# Design review: a nanobody against an MCM3-like winged helix domain

The starting design is a 115-residue nanobody with no reliably predicted position on its target, an MCM3-like winged helix domain-containing protein from Euteleostomi. All structures and binding effects here come from computed interfaces, not measurements.

Target sequence: MDAPVPPSQDGQTDGQTEVSADRLKEFKSSLLEVFRSAHAQSVGMNSLMESVNKDRDAPFTLTEVRAALARMQDDNQIMVADDIIFLI

Starting nanobody: EVQLVESGGGLVQTGDSLRLSCAASGSLDSFSEIAWFRQAPGKQRELVARVIRSGTINYADFAKVRFTISRDTAKQTVYLQMSSLRPEDTAVYYCAVDLLRKWYWGQGTQVTVSS

Backbone model:
Amino acid sequence: MDAPVPPSQDGQTDGQTEVSADRLKEFKSSLLEVFRSAHAQSVGMNSLMESVNKDRDAPFTLTEVRAALARMQDDNQIMVADDIIFLI
Amino acid sequence: EVQLVESGGGLVQTGDSLRLSCAASGSLDSFSEIAWFRQAPGKQRELVARVIRSGTINYADFAKVRFTISRDTAKQTVYLQMSSLRPEDTAVYYCAVDLLRKWYWGQGTQVTVSS
Repeated sequence: MDAPVPPSQDGQTDGQTEVSADRLKEFKSSLLEVFRSAHAQSVGMNSLMESVNKDRDAPFTLTEVRAALARMQDDNQIMVADDIIFLI
Repeated sequence: EVQLVESGGGLVQTGDSLRLSCAASGSLDSFSEIAWFRQAPGKQRELVARVIRSGTINYADFAKVRFTISRDTAKQTVYLQMSSLRPEDTAVYYCAVDLLRKWYWGQGTQVTVSS
């Protein structure tokens, strides 16, 4: 069932449950770029938020980011410990 | 509250094997995740291996072939078996567990691999 509301309005009410596959894919790409560009194996939550939202028209909210990280962790792509994100 | 104590580190030579142990103060079955991390001087801490409650195990790329995480629930102990050690494996190794959405960390054990 596709969202009946335009994307610019729909994404504001529930960043976790109805986060689109495209939004999640966009976040995953941004996160991997953060690790790649910093040559890092981990990143803190504050640094992650700043980096993925730099120059972005529709910034990810903290709620969206935590939901996306939880999904990625459940899929064994990353691990979050004490607000530090580690690549698996 | 969980206490974790790593042991088994030491000075070894390239190509050697070493088994690290992590004694936990509580039941291993109560943890949703159990993991080993390492941190070399001047570098960021990195995941080595993890196991989740379902039994799924994940390894970092550098560890996939050479390292094995395991556990002995009777002894409340987690292990990291390391083989074919290299100088770049030199680091402090930490075990960590997630209990009720809080992470607990050991104090670490030093592994030094000489060339």

Numbering is sequential along each chain, not an antibody scheme. Residues belong to the binder unless marked as the target's. Each round modifies the incumbent, the best design so far.

## The three binder loops

Round 1 makes R50→K + Y59→L in CDR2 and W103→F in CDR3, where no contacts can yet be assigned. Under these replacements, the interface is predicted to become weaker. The variant also lacks a dependable pose, so contacts cannot explain the result.

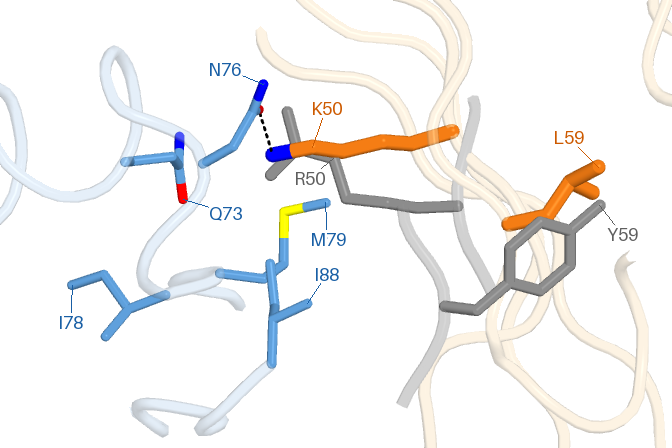
R50→K + Y59→L, with old side chains gray, new ones orange, and target Q73, N76, M79 and I88 blue. Only one of the repeated predictions is pictured each time, with dashes for its possible hydrogen bonds; the description keeps to bonds found in a majority of the models.

Round 2 tries A35→L + Y59→L + W103→R, one per loop, again with no known contacts. Their effect on the target interface: probable impairment. Placement stays uncertain, and the starting design remains the incumbent.

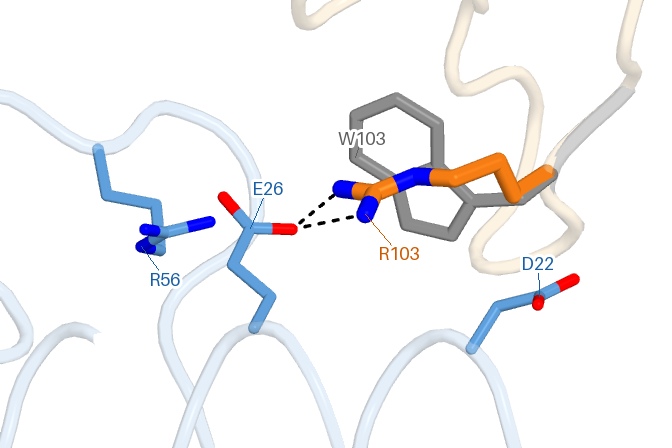
W103→R near target D22, E26 and R56, with the old binder laid onto the new pose.

Round 3 makes E33→Q + R50→T + D98→N + W103→T, spanning all three loops of the still unplaced binder. According to the structural model, this greatly increases binding, and the variant becomes the incumbent.

Q33 now rests against target Q73 and M79 and hydrogen-bonds to target N76 and the backbone of target I78. T50 bonds to target N76 and touches target I88, N98 bonds to the backbone of target V80, and T103 meets target A81. Removing three charges and some bulk may let the loops settle on this largely uncharged patch, though no single replacement can be credited.

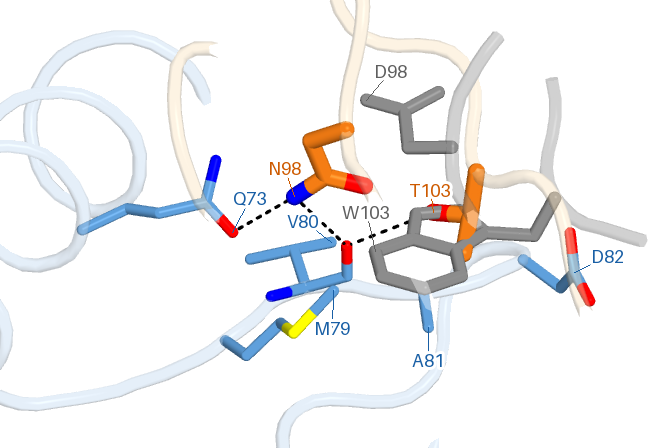
W103→T + D98→N beside target M79, V80, A81 and D82.

Round 4 tries D29→S + N98→D + R101→G. Only N98 has a steady contact, its bond to the backbone of target V80. With these in place, the binder is predicted to outperform the incumbent, and all three carry forward.

D98 gives up that bond and only grazes target Q73 and M79, while S29 and G101 make no lasting contact. Q33 gains a bond to target Q73, and A35 leaves target M79. The benefit may be indirect, through loop shape or charge.

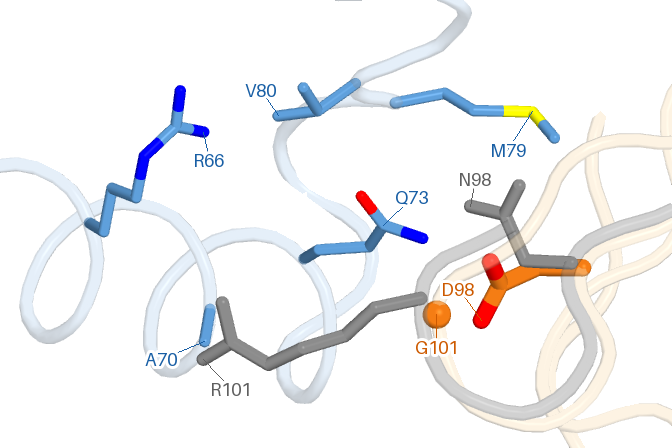
N98→D + R101→G with target R66, Q73, M79 and V80.

## Around target N76 and M79

Round 5 makes I52→V + Y59→T + A96→I + D98→F. I52 lies against target N76, while the others brush target I88, M79 or Q73. With these replacements, the binder is expected to grip far worse. It loses its defined pose, perhaps because larger CDR3 side chains crowd target M79.

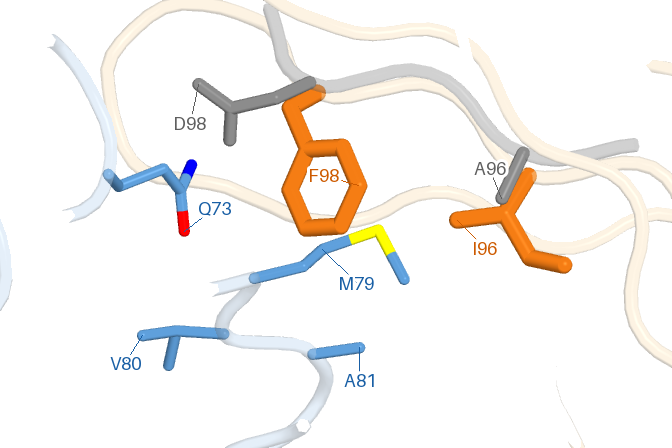
D98→F + A96→I near target Q73, M79, V80 and A81.

Round 6 tries T50→M + I52→Q + N58→T + Y59→W. The first three contact target N76, with N58 bonding to its backbone, and all but I52 reach target I88. The computed interface becomes far weaker. No reliable pose remains, plausibly because the bonds around target N76 are disturbed.

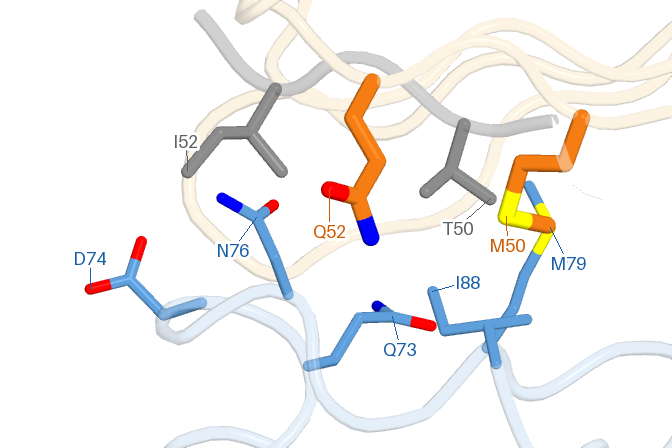
T50→M + I52→Q with target Q73, D74, N76 and I88.

Round 7 makes T50→R + T56→I + D98→N. T50 and the backbone of T56 bond to target N76, and D98 skims target Q73 and M79. The forecast on this target: probable severe impairment.

The pose shifts. R50 bonds to the backbone of target N76, I56 has no steady partner, and N98 leans on target Q73. Q33 loses its bond to target N76, and framework L47 leaves target F86. The long arginine may displace its neighbours.

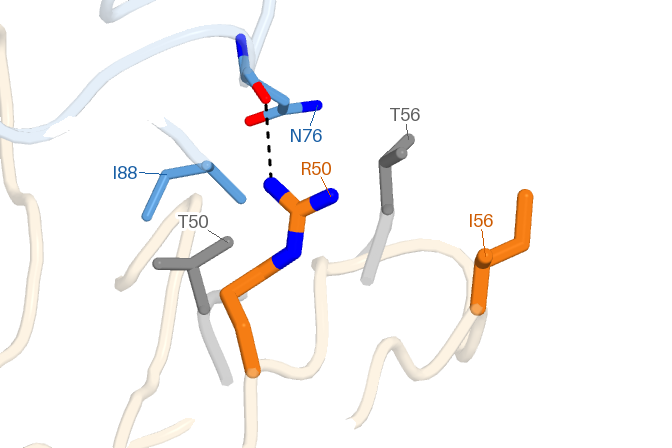
T50→R + T56→I beside target N76 and I88.

Round 8 tries I52→L + T56→K + D98→E + T103→N. I52 and T56 engage target N76, D98 makes only light contact, and T103 rests on target A81. According to the model, binding decreases sharply. Without a trustworthy pose, the cause is unresolved.

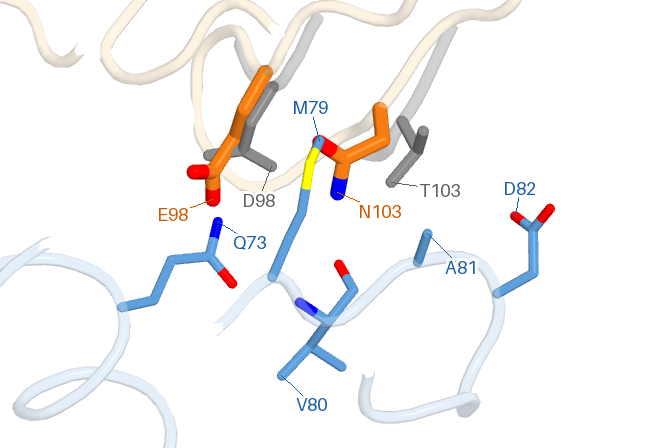
T103→N + D98→E near target Q73, M79 and A81, overlaid on the earlier pose.

Round 9 makes T50→R + I52→T + T56→I, all at contacts with target N76. With these in place, the binder is predicted to underperform the incumbent by a wide margin. All three still reach target N76, T52 only faintly, but Q33 loses its bonds to target N76 and I78. Again, arginine may interfere with Q33.

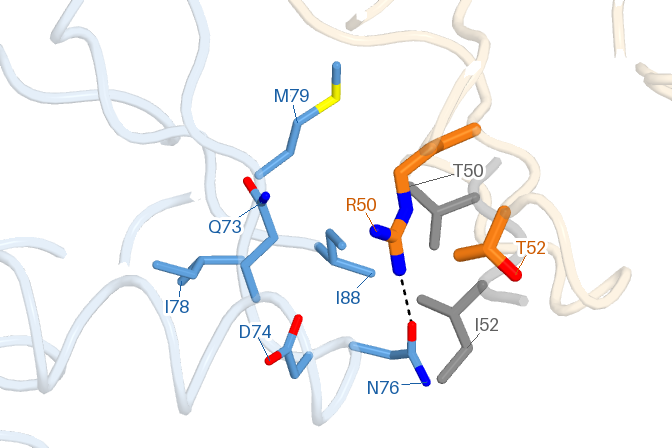
T50→R + I52→T with target N76, I78, M79 and I88.

Round 10 tries T50→V + I52→H + D98→N, changing two partners of target N76 and a light contact with target Q73 and M79. The modelled grip is far worse.

V50 still touches target I88 but lacks the hydroxyl that bonds to target N76. H52 bonds there instead, and N98 bonds to the backbone of target V80, yet Q33 loses its bonds to target Q73 and N76. The new hydrogen bonds apparently do not make up for the original network.

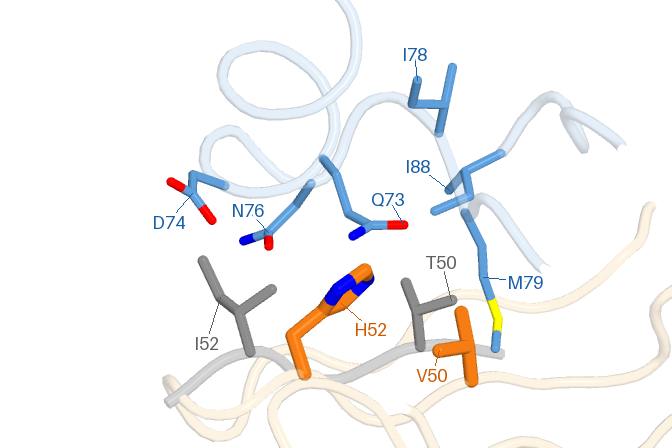
I52→H + T50→V with target Q73, N76 and I88.

## The target surface from Q73 to I88

Round 11 makes I57→R + D98→H + T103→Y. I57 grazes target N76, D98 grazes target Q73 and M79, and T103 sits against target A81. Under this set, the interface is expected to become much weaker. Placement turns uncertain, and tyrosine may be too large beside target A81.

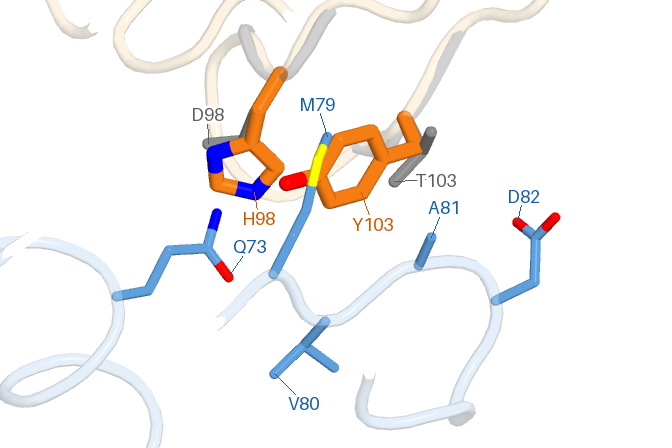
T103→Y + D98→H near target M79, A81 and D82, overlaid on the earlier pose.

Round 12 tries T50→S + Y59→S + T103→W, at residues that between them touch target N76, I88 and A81. The predicted effect: probable major impairment. No clear pose emerges. Serine keeps the hydroxyl at 50 but drops a methyl that may support packing, while tryptophan restores bulk at 103.

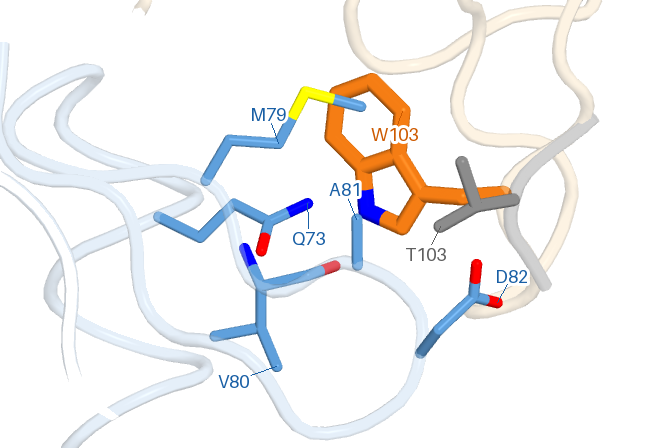
T103→W beside target V80, A81 and D82, overlaid on the earlier pose.

Round 13 makes Q33→T + T50→S + N58→I, replacing three hydrogen-bond partners of target N76. According to the model, binding decreases greatly, and the binder cannot be placed reliably. Threonine may lack glutamine's reach, and isoleucine's side chain cannot hydrogen-bond.

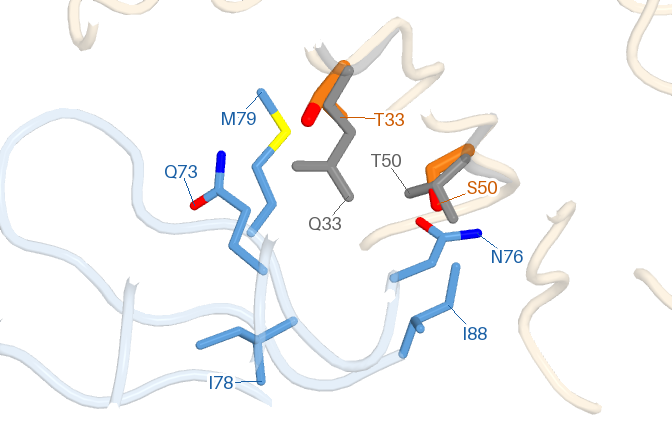
Q33→T + T50→S with target Q73, N76 and I78, overlaid on the earlier pose.

Round 14 tries Q33→I + I52→L + T56→V + T103→N. The first three surround target N76, and T103 meets target A81. With these in place, the binder is predicted to fall far below the incumbent. It has no settled pose, and loss of the Q33 amide is one plausible cause.

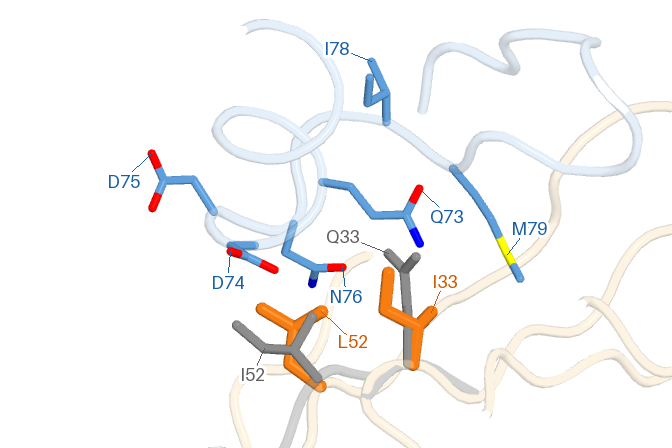
Q33→I + I52→L with target Q73, N76, I78 and M79, overlaid on the earlier pose.

Round 15 makes T56→K + D98→W + T103→P. T56 bonds to target N76, D98 brushes target Q73 and M79, and T103 touches target A81. This binder is expected to grip much worse.

W98 bonds to target Q73 and the backbone of target V80 and lies on target M79, while P103 keeps target A81. However, the pose moves, K56 has no steady contact, Q33 leaves target Q73, and L47 leaves target F86. The local gain seems to cost the wider fit.

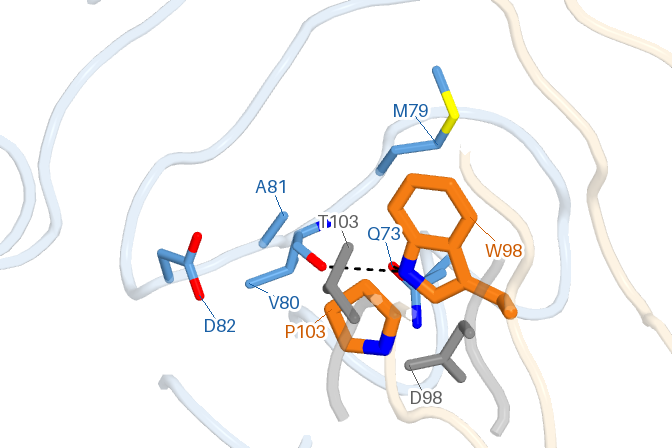
D98→W + T103→P with target Q73, M79, V80 and A81.

## The flanks of CDR2 and CDR3

Round 16 tries I52→L + Y59→H + D98→E. I52 presses on target N76, Y59 skims target I88, and D98 skims target Q73 and M79. Under these replacements, the predicted interface becomes far weaker. The chemistry changes modestly, yet no dependable pose survives to show why.

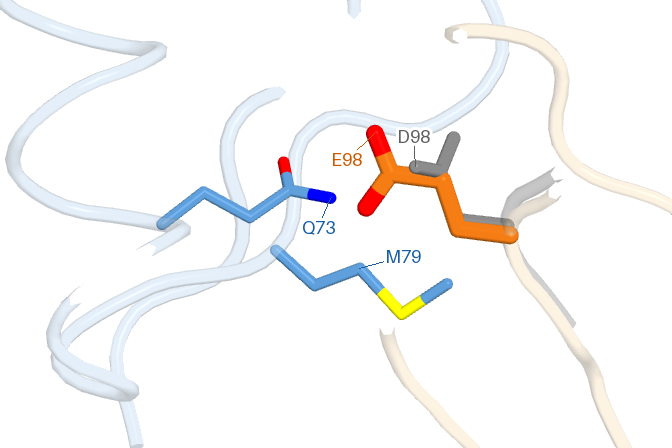
D98→E near target Q73 and M79, overlaid on the earlier pose.

Round 17 makes I57→A + N58→I + Y59→A + V97→A. N58 bonds to the backbone of target N76 and touches target I88, while the others make marginal contacts. The effect on modelled binding: probable large impairment. I58 lies against both target residues without the bond. That loss may matter, as may reduced loop support from the three alanines.

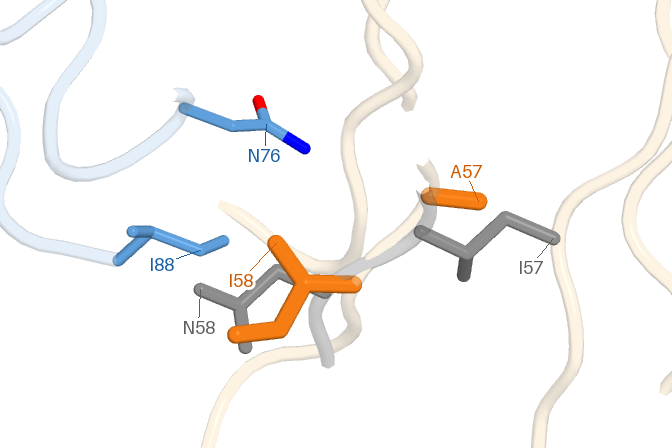
N58→I + I57→A beside target N76 and I88.

## The whole interface

The best design is the one from round 4, predicted to bind far better than the start and with a confidently modelled interface. It carries D29→S + E33→Q + R50→T + R101→G + W103→T, with position 98 back at aspartate.

Final sequence: EVQLVESGGGLVQTGDSLRLSCAASGSLSSFSQIAWFRQAPGKQRELVATVIRSGTINYADFAKVRFTISRDTAKQTVYLQMSSLRPEDTAVYYCAVDLLGKTYWGQGTQVTVSS

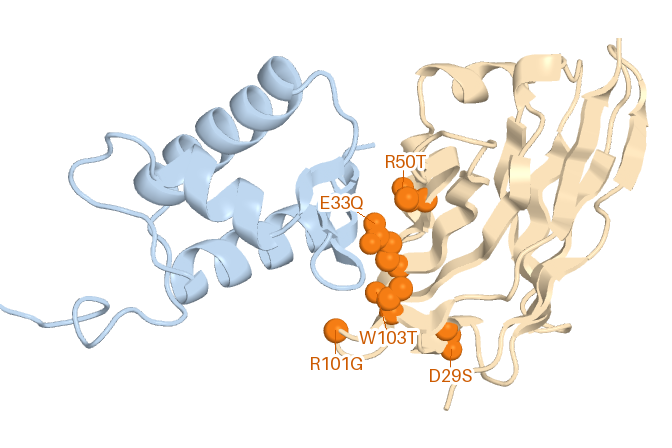
The final complex, with the target pale blue, the binder pale orange, and side chains that differ from the start as orange spheres.

The predictions favor a neutral polar network around the target's loop residue N76. Glutamine at 33 reaches it while also bonding to target Q73 and the backbone of target I78. Threonine at 50 and asparagine at 58 add hydrogen bonds and pack against target I88, while isoleucine at 52 and the backbone of T56 complete the enclosure.

Along the target's strands, they favor hydrophobic cover. Framework F37 and L47 meet target M79 and F86, with L47 also reaching target I88. Compact T103 and framework W105 rest on target A81, and W105 bonds to target D82. No round varies these framework residues.

The predictions disfavor sets that replace Q33 or N58, put long side chains at 50 or aromatic ones at 103, enlarge 98, or gain contacts at the expense of those made by Q33. Because every round changes several residues together, each of these preferences remains an inference.